# Editing a minibinder against an Ilumatobacter polyketide cyclase/dehydrase/lipid transport protein

Target sequence: MKPWWVEREIAAPAGEAWALLVDVERWPAWGPSVSDAGLDGDAFGLGATGWVRTAVGVRVPFEITSFEDGEEWGWKVAGIPATDHRVRPVTDDRCVVGFGVPPLVAPYALVCRRALATIDGLLTG

Starting binder: MTKVERAVQEYFTLLIIAALKKKAGQKLTSKEKRVLKKARKIVRDYGKENDPELLEFFEDFADYDFDFID

Co-folded model of the target and the binder:
Amino acid sequence: MKPWWVEREIAAPAGEAWALLVDVERWPAWGPSVSDAGLDGDAFGLGATGWVRTAVGVRVPFEITSFEDGEEWGWKVAGIPATDHRVRPVTDDRCVVGFGVPPLVAPYALVCRRALATIDGLLTG
Amino acid sequence: MTKVERAVQEYFTLLIIAALKKKAGQKLTSKEKRVLKKARKIVRDYGKENDPELLEFFEDFADYDFDFID
């Protein structure tokens, strides 16, 4: 079953949106399920591992399972396939940011809509 | 956050915890199971009243009755 994509067009360059999505230290600013995060190594990319701290304080591991630099990445969290993330340009100053929500976690689409609104505020504020 | 957004967040936090506990040979506590069931109900009720596509999608998911919950 294909993921369900929720998207938002944002008045910001695609590169700025991408930079926000791949900087794990900034995830708590827009990811309401993430209170803290860290990489195990230096580079965010295919096969990178790290941890997130949930809103209730539990630290769980993650692994990046797909990665196209500047375009899309996906991950597993505690071994569970989680959201996909993508950015595509519309103009030099506008982009679309999207979250792909896998069927197993379908209700998470509501949280993704909130995250997109926060990302919009961060990029355009 | 809205009530339904908090419920979704709690639900998936507990799924993640359940996955970790299963790998460690552990089960969810009674409190964790109650939170999970409550969150399911809130999301289902929201979908029923506000978002038929979410309800349909969630109904397929809700029938799982994950082994690690039992």

All structures and binding outcomes here are computed predictions, not measurements.

## Trial 1: Met1Leu, Phe58Trp and Phe61Tyr

Is predicted binding better after Met1Leu, Phe58Trp and Phe61Tyr in the binder? Yes, far better. The starting design has no reliable placement on the target, but now Leu1 rests against target Pro32 and Arg114. In helix 3, Trp58 packs against target Ala106 and Pro107 and hydrogen-bonds to the Leu104 backbone, a bond phenylalanine's ring cannot make. Tyr61 covers target Pro103 and Leu104. No edit can be credited alone, and all three enter the running best.

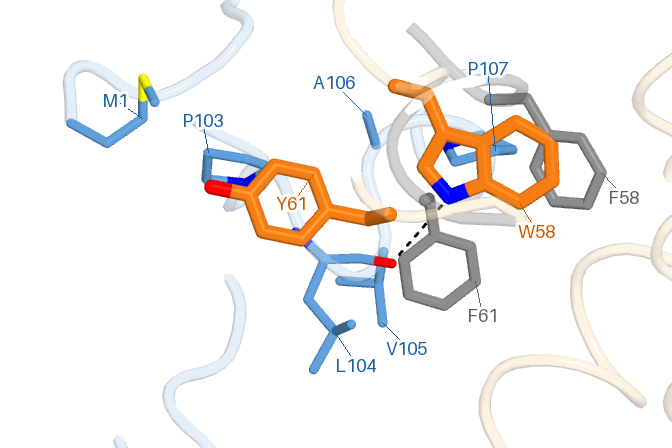
Phe58Trp and Phe61Tyr near target Pro103, Leu104, Ala106 and Pro107, with old side chains gray, new ones orange and target residues blue. Each close-up shows one of several predicted models, with close polar atoms joined by dashes; a bond that most other predictions lack is treated as absent in the text.

## Trial 2: Ile16Met

Does Ile16Met leave predicted binding intact? Yes, and it improves it. From helix 1, isoleucine touches only target Val60, while methionine also reaches Val77 and Ala78, probably because its longer, flexible chain suits this nonpolar patch. Binder Thr13 and Ile17 gain contact with target Val58, and binder Leu20 with target Pro61. Met16 joins the running best.

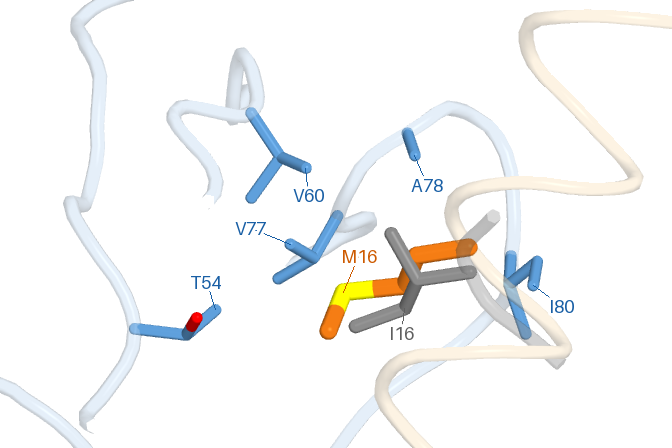
Ile16Met beside target Val60, Val77 and Ala78.

## Trial 3: Phe57Ile

What is the verdict on Phe57Ile? Detrimental, in the prediction. The helix 3 phenylalanine spans target Pro3, Trp4, Pro103 and Ala106, but isoleucine keeps only Trp4 and Pro103. Binder Tyr11 also loses its hydrogen bond to the target's Leu104 backbone. A broad ring seems better at bridging these two stretches of the target, and Phe57 stays.

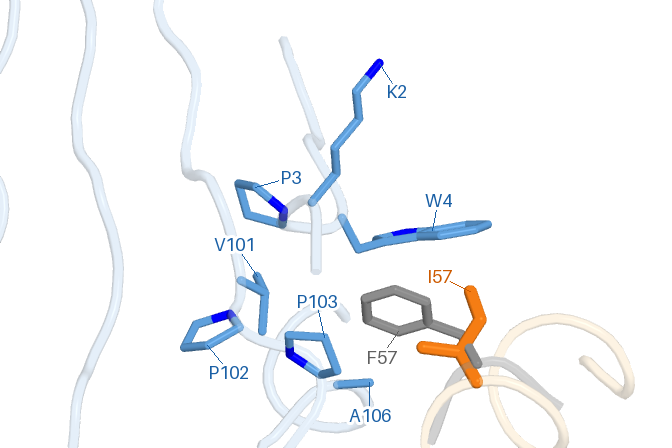
Phe57Ile among target Pro3, Trp4, Pro103 and Ala106.

## Trial 4: Leu54Met

Is Leu54Met a predicted upgrade or downgrade? A downgrade. Methionine keeps this helix 3 position's contacts with target Trp4 and Ala106 but trades Ala109 for Pro107, while binder Phe57 loses target Pro3. Both side chains are hydrophobic, so leucine's shape probably matters, and it is retained.

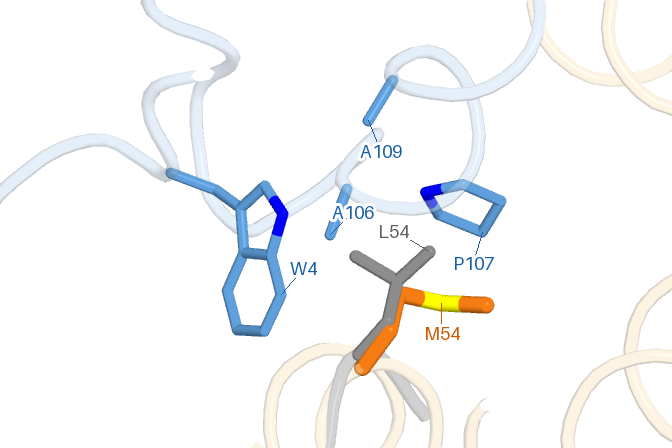
Leu54Met near target Trp4, Ala106, Pro107 and Ala109.

## Trial 5: Thr13Phe, Phe57Gln and Trp58Leu

How do Thr13Phe, Phe57Gln and Trp58Leu alter the modelled interaction? They greatly diminish it, leaving no dependable pose. The edits add bulk where Thr13 meets target Val58 and remove two rings that cover target Pro3, Trp4, Pro103, Ala106 and Pro107. Losing that aromatic surface is a plausible cause, though the effects cannot be separated. None is kept.

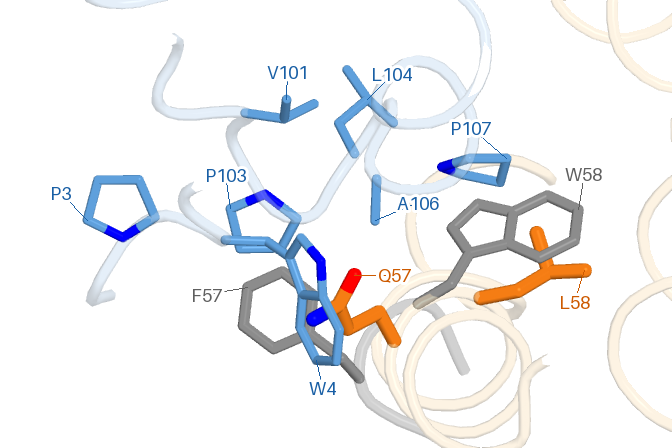
Phe57Gln and Trp58Leu laid onto the earlier pose, near target Trp4, Pro103, Ala106 and Pro107.

## Trial 6: Gln9Tyr, Ala19Trp and Trp58Val

Is binding expected to be better after Gln9Tyr, Ala19Trp and Trp58Val? No, far worse, with no credible placement. In helix 1, Gln9 hydrogen-bonds to target Ser33 and the Pro32 backbone, and Ala19 sits against target Ile80. Large rings could crowd either site, while valine at 58 lacks tryptophan's surface and hydrogen-bond donor. Any of these could be responsible, and all are discarded.

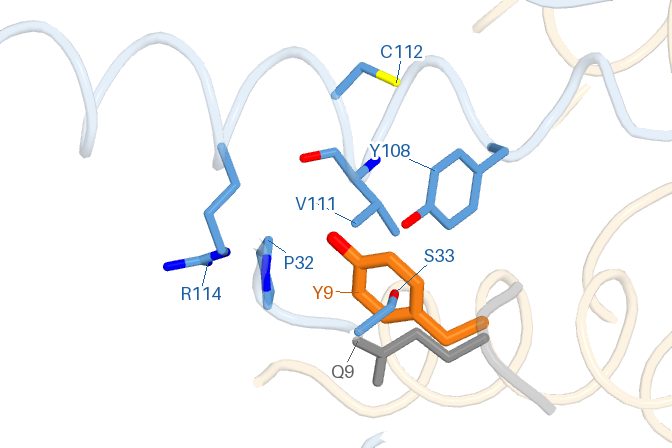
Gln9Tyr laid onto the earlier pose, near target Pro32 and Ser33.

## Trial 7: Glu5Trp

Does Glu5Trp leave predicted binding intact? No, it severely impairs it. The helix 1 glutamate forms a salt bridge with target Arg114. Tryptophan packs against Pro32, Val111 and Arg114 but loses that polar pairing. Binder Leu1, Val4 and Val8 also lose contact with target Arg114, Leu110 and Val111 respectively, suggesting that the ring displaces its neighbors. Glu5 stays.

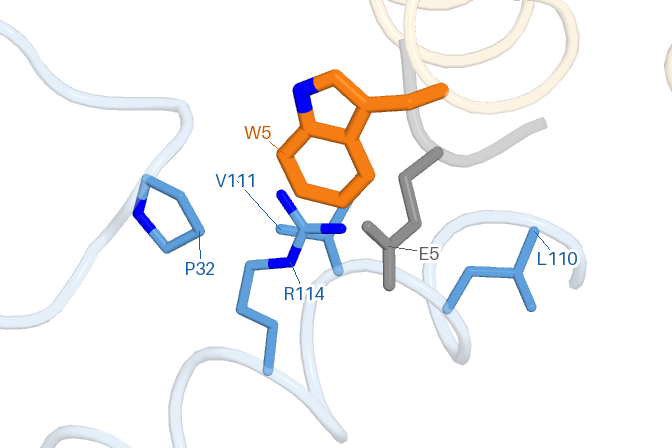
Glu5Trp beside target Pro32, Val111 and Arg114.

## Trial 8: Phe57Ala

What is the computed verdict on Phe57Ala? Detrimental. Alanine keeps only target Trp4, giving up Pro3, Pro103 and Ala106. Binder Leu54 picks up target Pro107 and Leu110, apparently without making up the loss. As with isoleucine, a smaller side chain covers less of this surface, so the ring remains.

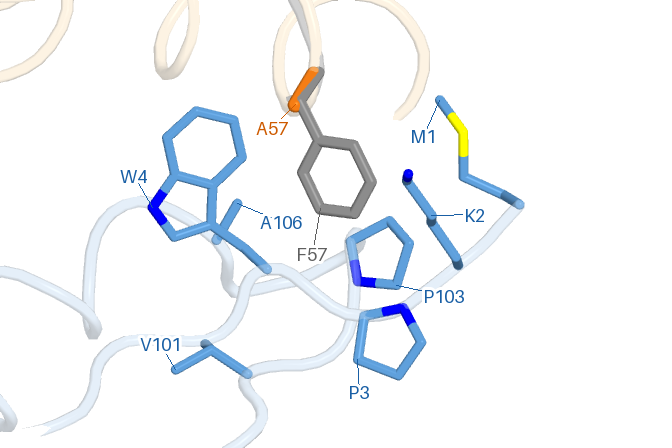
Phe57Ala near target Pro3, Trp4, Pro103 and Ala106.

## Trial 9: Val43Gln

Is Val43Gln an upgrade or a downgrade for predicted binding? A large downgrade. Valine in helix 2 packs against target Pro107, and with glutamine the binder has no trustworthy pose. A longer, polar side chain may suit that nonpolar contact poorly, or may disturb the binder's own packing. Val43 is retained.

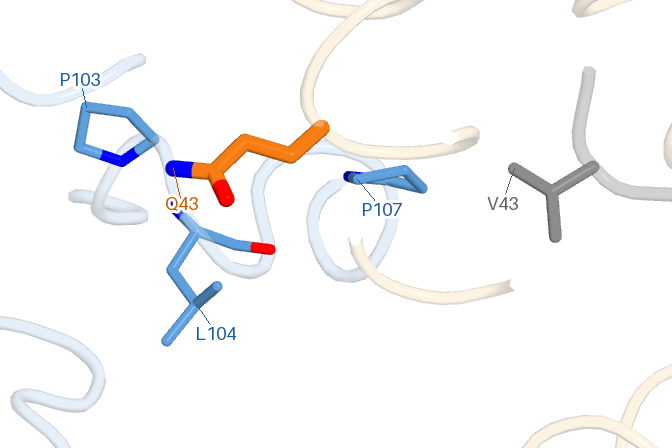
Val43Gln laid onto the earlier pose, near target Pro103, Leu104 and Pro107.

## Trial 10: Leu54Ile

How does Leu54Ile alter the predicted interaction? It diminishes it sharply. Isoleucine keeps target Trp4 and Ala106 but loses Ala109. Binder Phe12 gains target Ala82, while binder Phe57 loses target Pro3, as it does with Met54. Branching next to the backbone may fit this helix poorly, though the modest contact changes do not explain so large a drop. Leu54 stays.

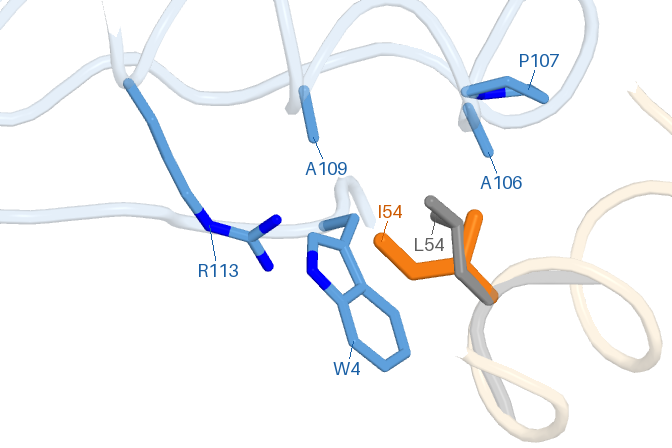
Leu54Ile beside target Trp4, Ala106 and Ala109.

## Trial 11: Thr13Ala, Leu15Lys and Lys23Met

Is modelled binding better after Thr13Ala, Leu15Lys and Lys23Met, all in helix 1? No, much worse. Position 13 moves from target Val58 to Thr54 and Val56, and position 23 makes no lasting contact either way. Leu15 packs against target Leu104, whereas lysine only grazes Ile80. The hydrogen bond from binder Tyr11 is lost too. A charge at a hydrophobic contact is a likely but unproven cause, and the set is dropped.

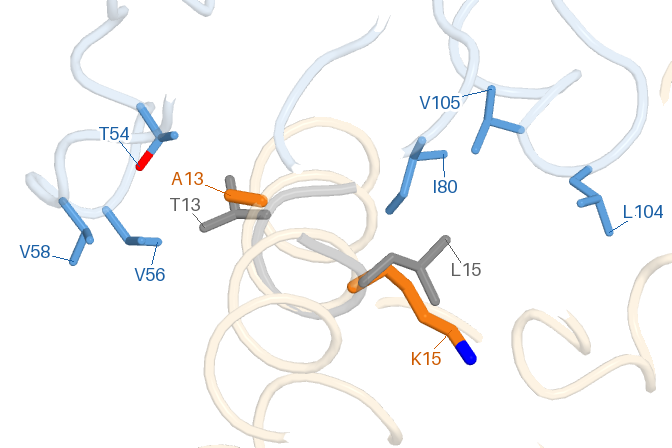
Thr13Ala and Leu15Lys near target Thr54, Val56, Val58, Ile80 and Leu104.

## Trial 12: Glu5Asp

Does Glu5Asp leave predicted binding intact? No, it impairs it. Aspartate keeps the salt bridge to target Arg114 but no longer packs against that residue, and binder Val4 loses target Leu110. The shorter side chain may cost some packing in this version of the binder. Glutamate remains.

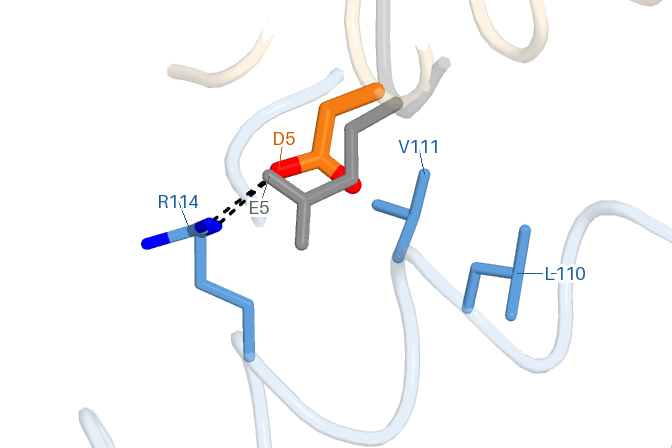
Glu5Asp near target Leu110, Val111 and Arg114.

## Trial 13: Val8Ala

What is the verdict on Val8Ala? Highly beneficial, by prediction. Valine in helix 1 touches target Pro107, Tyr108 and Val111, and alanine only Pro107. Yet binder Glu5 gains target Leu110, Tyr11 gains Pro107 and Phe12 gains Ala82, although Thr13 loses Val58. The smaller residue, which also favors helices, may let helix 1 settle more snugly. Ala8 enters the running best.

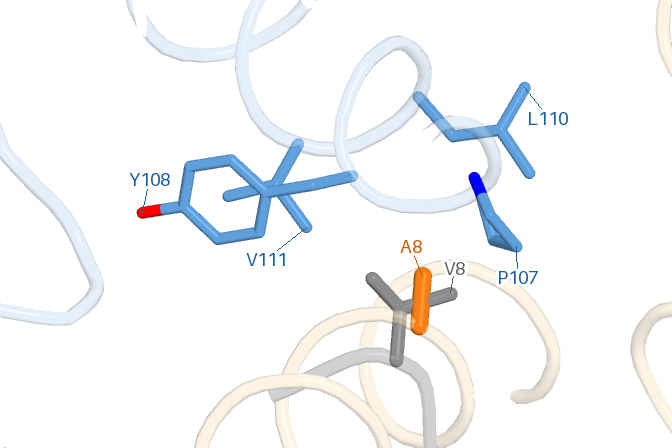
Val8Ala facing target Pro107, Tyr108 and Val111.

## Trial 14: Glu5Asp

With Ala8 in place, is Glu5Asp a predicted upgrade or downgrade? Neither; it is a sideways move. Aspartate gives up target Leu110, but this time keeps both the salt bridge and the packing against Arg114. The cost of shortening this side chain seems to depend on its neighbors. The running best keeps Glu5.

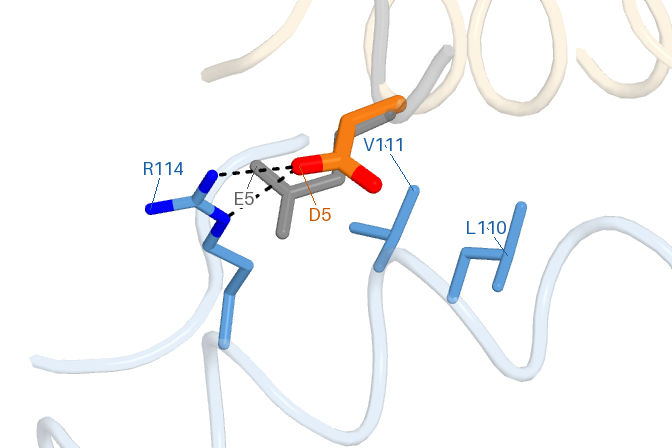
Glu5Asp beside target Leu110 and Arg114.

## Trial 15: Tyr11Lys

How does Tyr11Lys alter the computed interaction? It greatly weakens it, and no convincing pose remains. The helix 1 tyrosine packs against target Pro107 and hydrogen-bonds to the Leu104 backbone. A flexible, charged lysine probably cannot replace a rigid ring that holds a hydroxyl in position. Tyr11 stays.

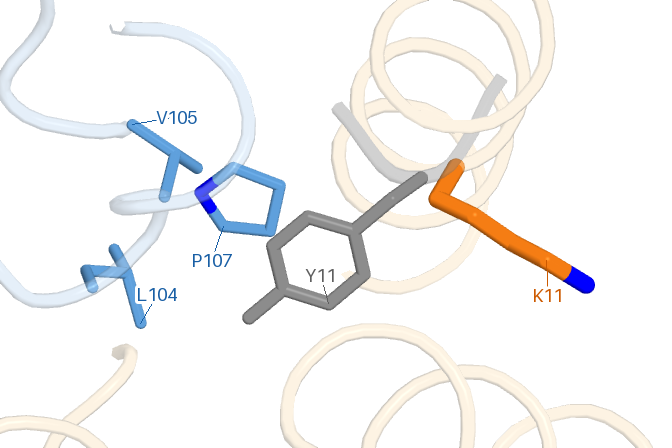
Tyr11Lys laid onto the earlier pose, near target Leu104, Val105 and Pro107.

## Trial 16: Leu1Val

Is predicted binding better after Leu1Val? No, it is about the same. At the binder's N-terminus, leucine lies against target Pro32 and Arg114, while valine just brushes Arg114. Binder Gln9 shifts its packing from target Ser33 to Val111. These terminal contacts appear to contribute little, and the edit is not adopted.

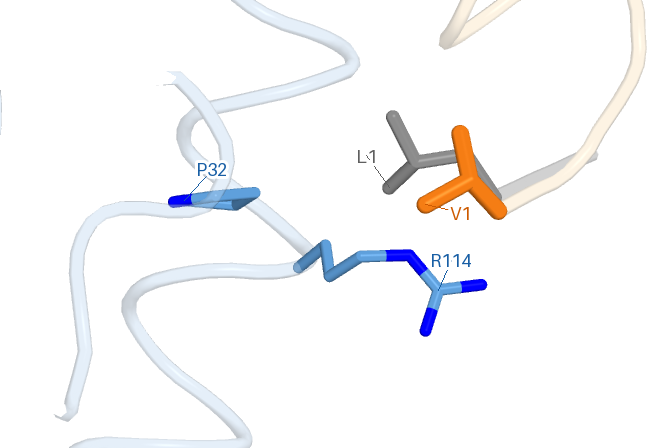
Leu1Val near target Pro32 and Arg114.

## Trial 17: Phe12Met

Does Phe12Met leave modelled binding intact? Yes, essentially untouched. Methionine loses target Ala82 but preserves this helix 1 position's packing against Val105 and Tyr108. A sizable hydrophobic side chain seems sufficient here, with or without a ring. The running best keeps Phe12.

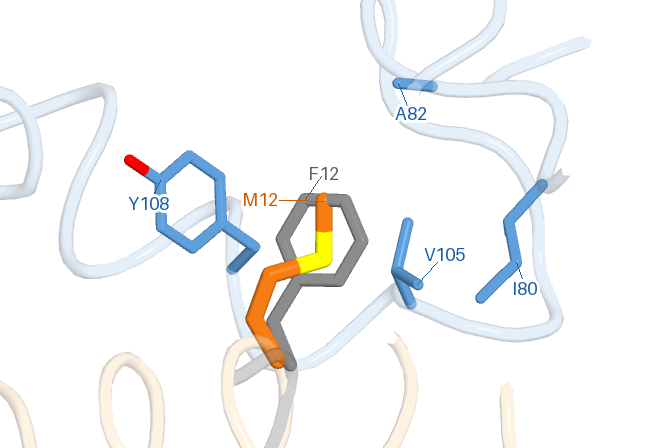
Phe12Met among target Ala82, Val105 and Tyr108.

## Trial 18: Tyr11Phe, Phe12Arg and Leu54Ile

What is the predicted verdict on Tyr11Phe, Phe12Arg and Leu54Ile? Strongly detrimental. Lacking the hydroxyl, Phe11 loses the hydrogen bond to target Leu104 and moves from Pro107 to Val105. Arg12 brings a charge against target Val105 and Tyr108 and loses Ala82. Ile54 loses target Leu110, and binder Phe57 loses Pro3 and Pro102. Leu54Ile alone is already costly in trial 10, so the other edits' shares are uncertain. None is carried forward.

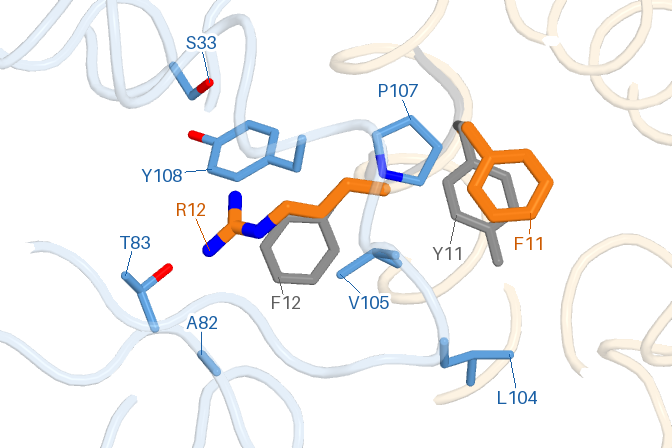
Tyr11Phe and Phe12Arg near target Ala82, Leu104, Val105, Pro107 and Tyr108.

## Trial 19: Glu5Gln

Is Glu5Gln an upgrade or a downgrade for expected binding? Neither; it is about level. Glutamine replaces the salt bridge with a hydrogen bond to target Arg114, keeps the packing against Leu110 and adds a hydrogen bond to its backbone. A neutral polar partner for Arg114 therefore seems adequate. Glu5 is retained.

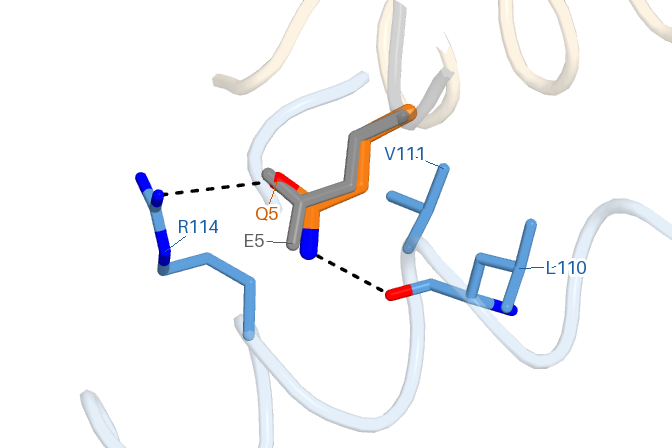
Glu5Gln beside target Leu110 and Arg114.

## The best design

The overall best comes from trial 13 and carries Met1Leu, Val8Ala, Ile16Met, Phe58Trp and Phe61Tyr. It has a confidently modelled interface and is predicted to bind far better than the start.

Final binder: LTKVERAAQEYFTLLMIAALKKKAGQKLTSKEKRVLKKARKIVRDYGKENDPELLEFWEDYADYDFDFID

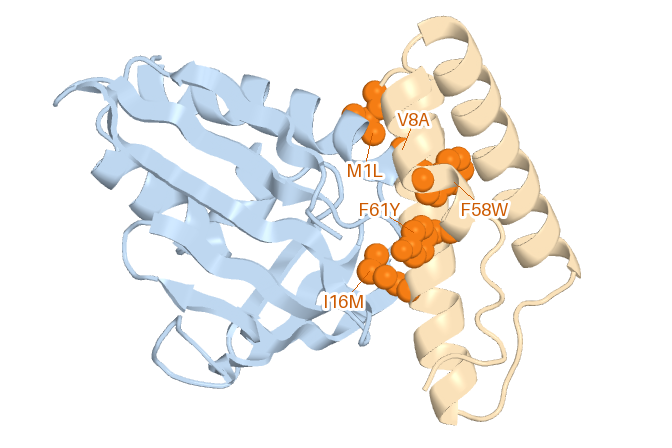
The whole final complex, with the target pale blue, the binder pale orange and side chains that differ from the start as orange spheres.

## What this target wants from a binder

The predictions favor broad nonpolar coverage of target Pro103 through Leu110 and the adjoining Trp4. On helix 3, that means an aromatic ring at binder position 57 and leucine at 54. Trp58 and Tyr61 extend the coverage, though neither is tested alone. Helix 2 adds the compact, nonpolar Val43 against target Pro107.

On helix 1, they favor a small alanine at 8, tyrosine at 11 to reach the target's Leu104 backbone, phenylalanine or methionine at 12, and methionine at 16 for target Val60, Val77 and Ala78. Position 5 suits a polar partner for target Arg114: glutamate, glutamine or, with Ala8 present, aspartate. Position 1 accepts leucine or valine.

The predictions disfavor tryptophan at 5, lysine at 11, glutamine at 43, methionine or isoleucine at 54, and smaller side chains at 57. Rings at 9, 13 or 19 and positive charges at 12 or 15 are also suspect, but appear only in combined edits.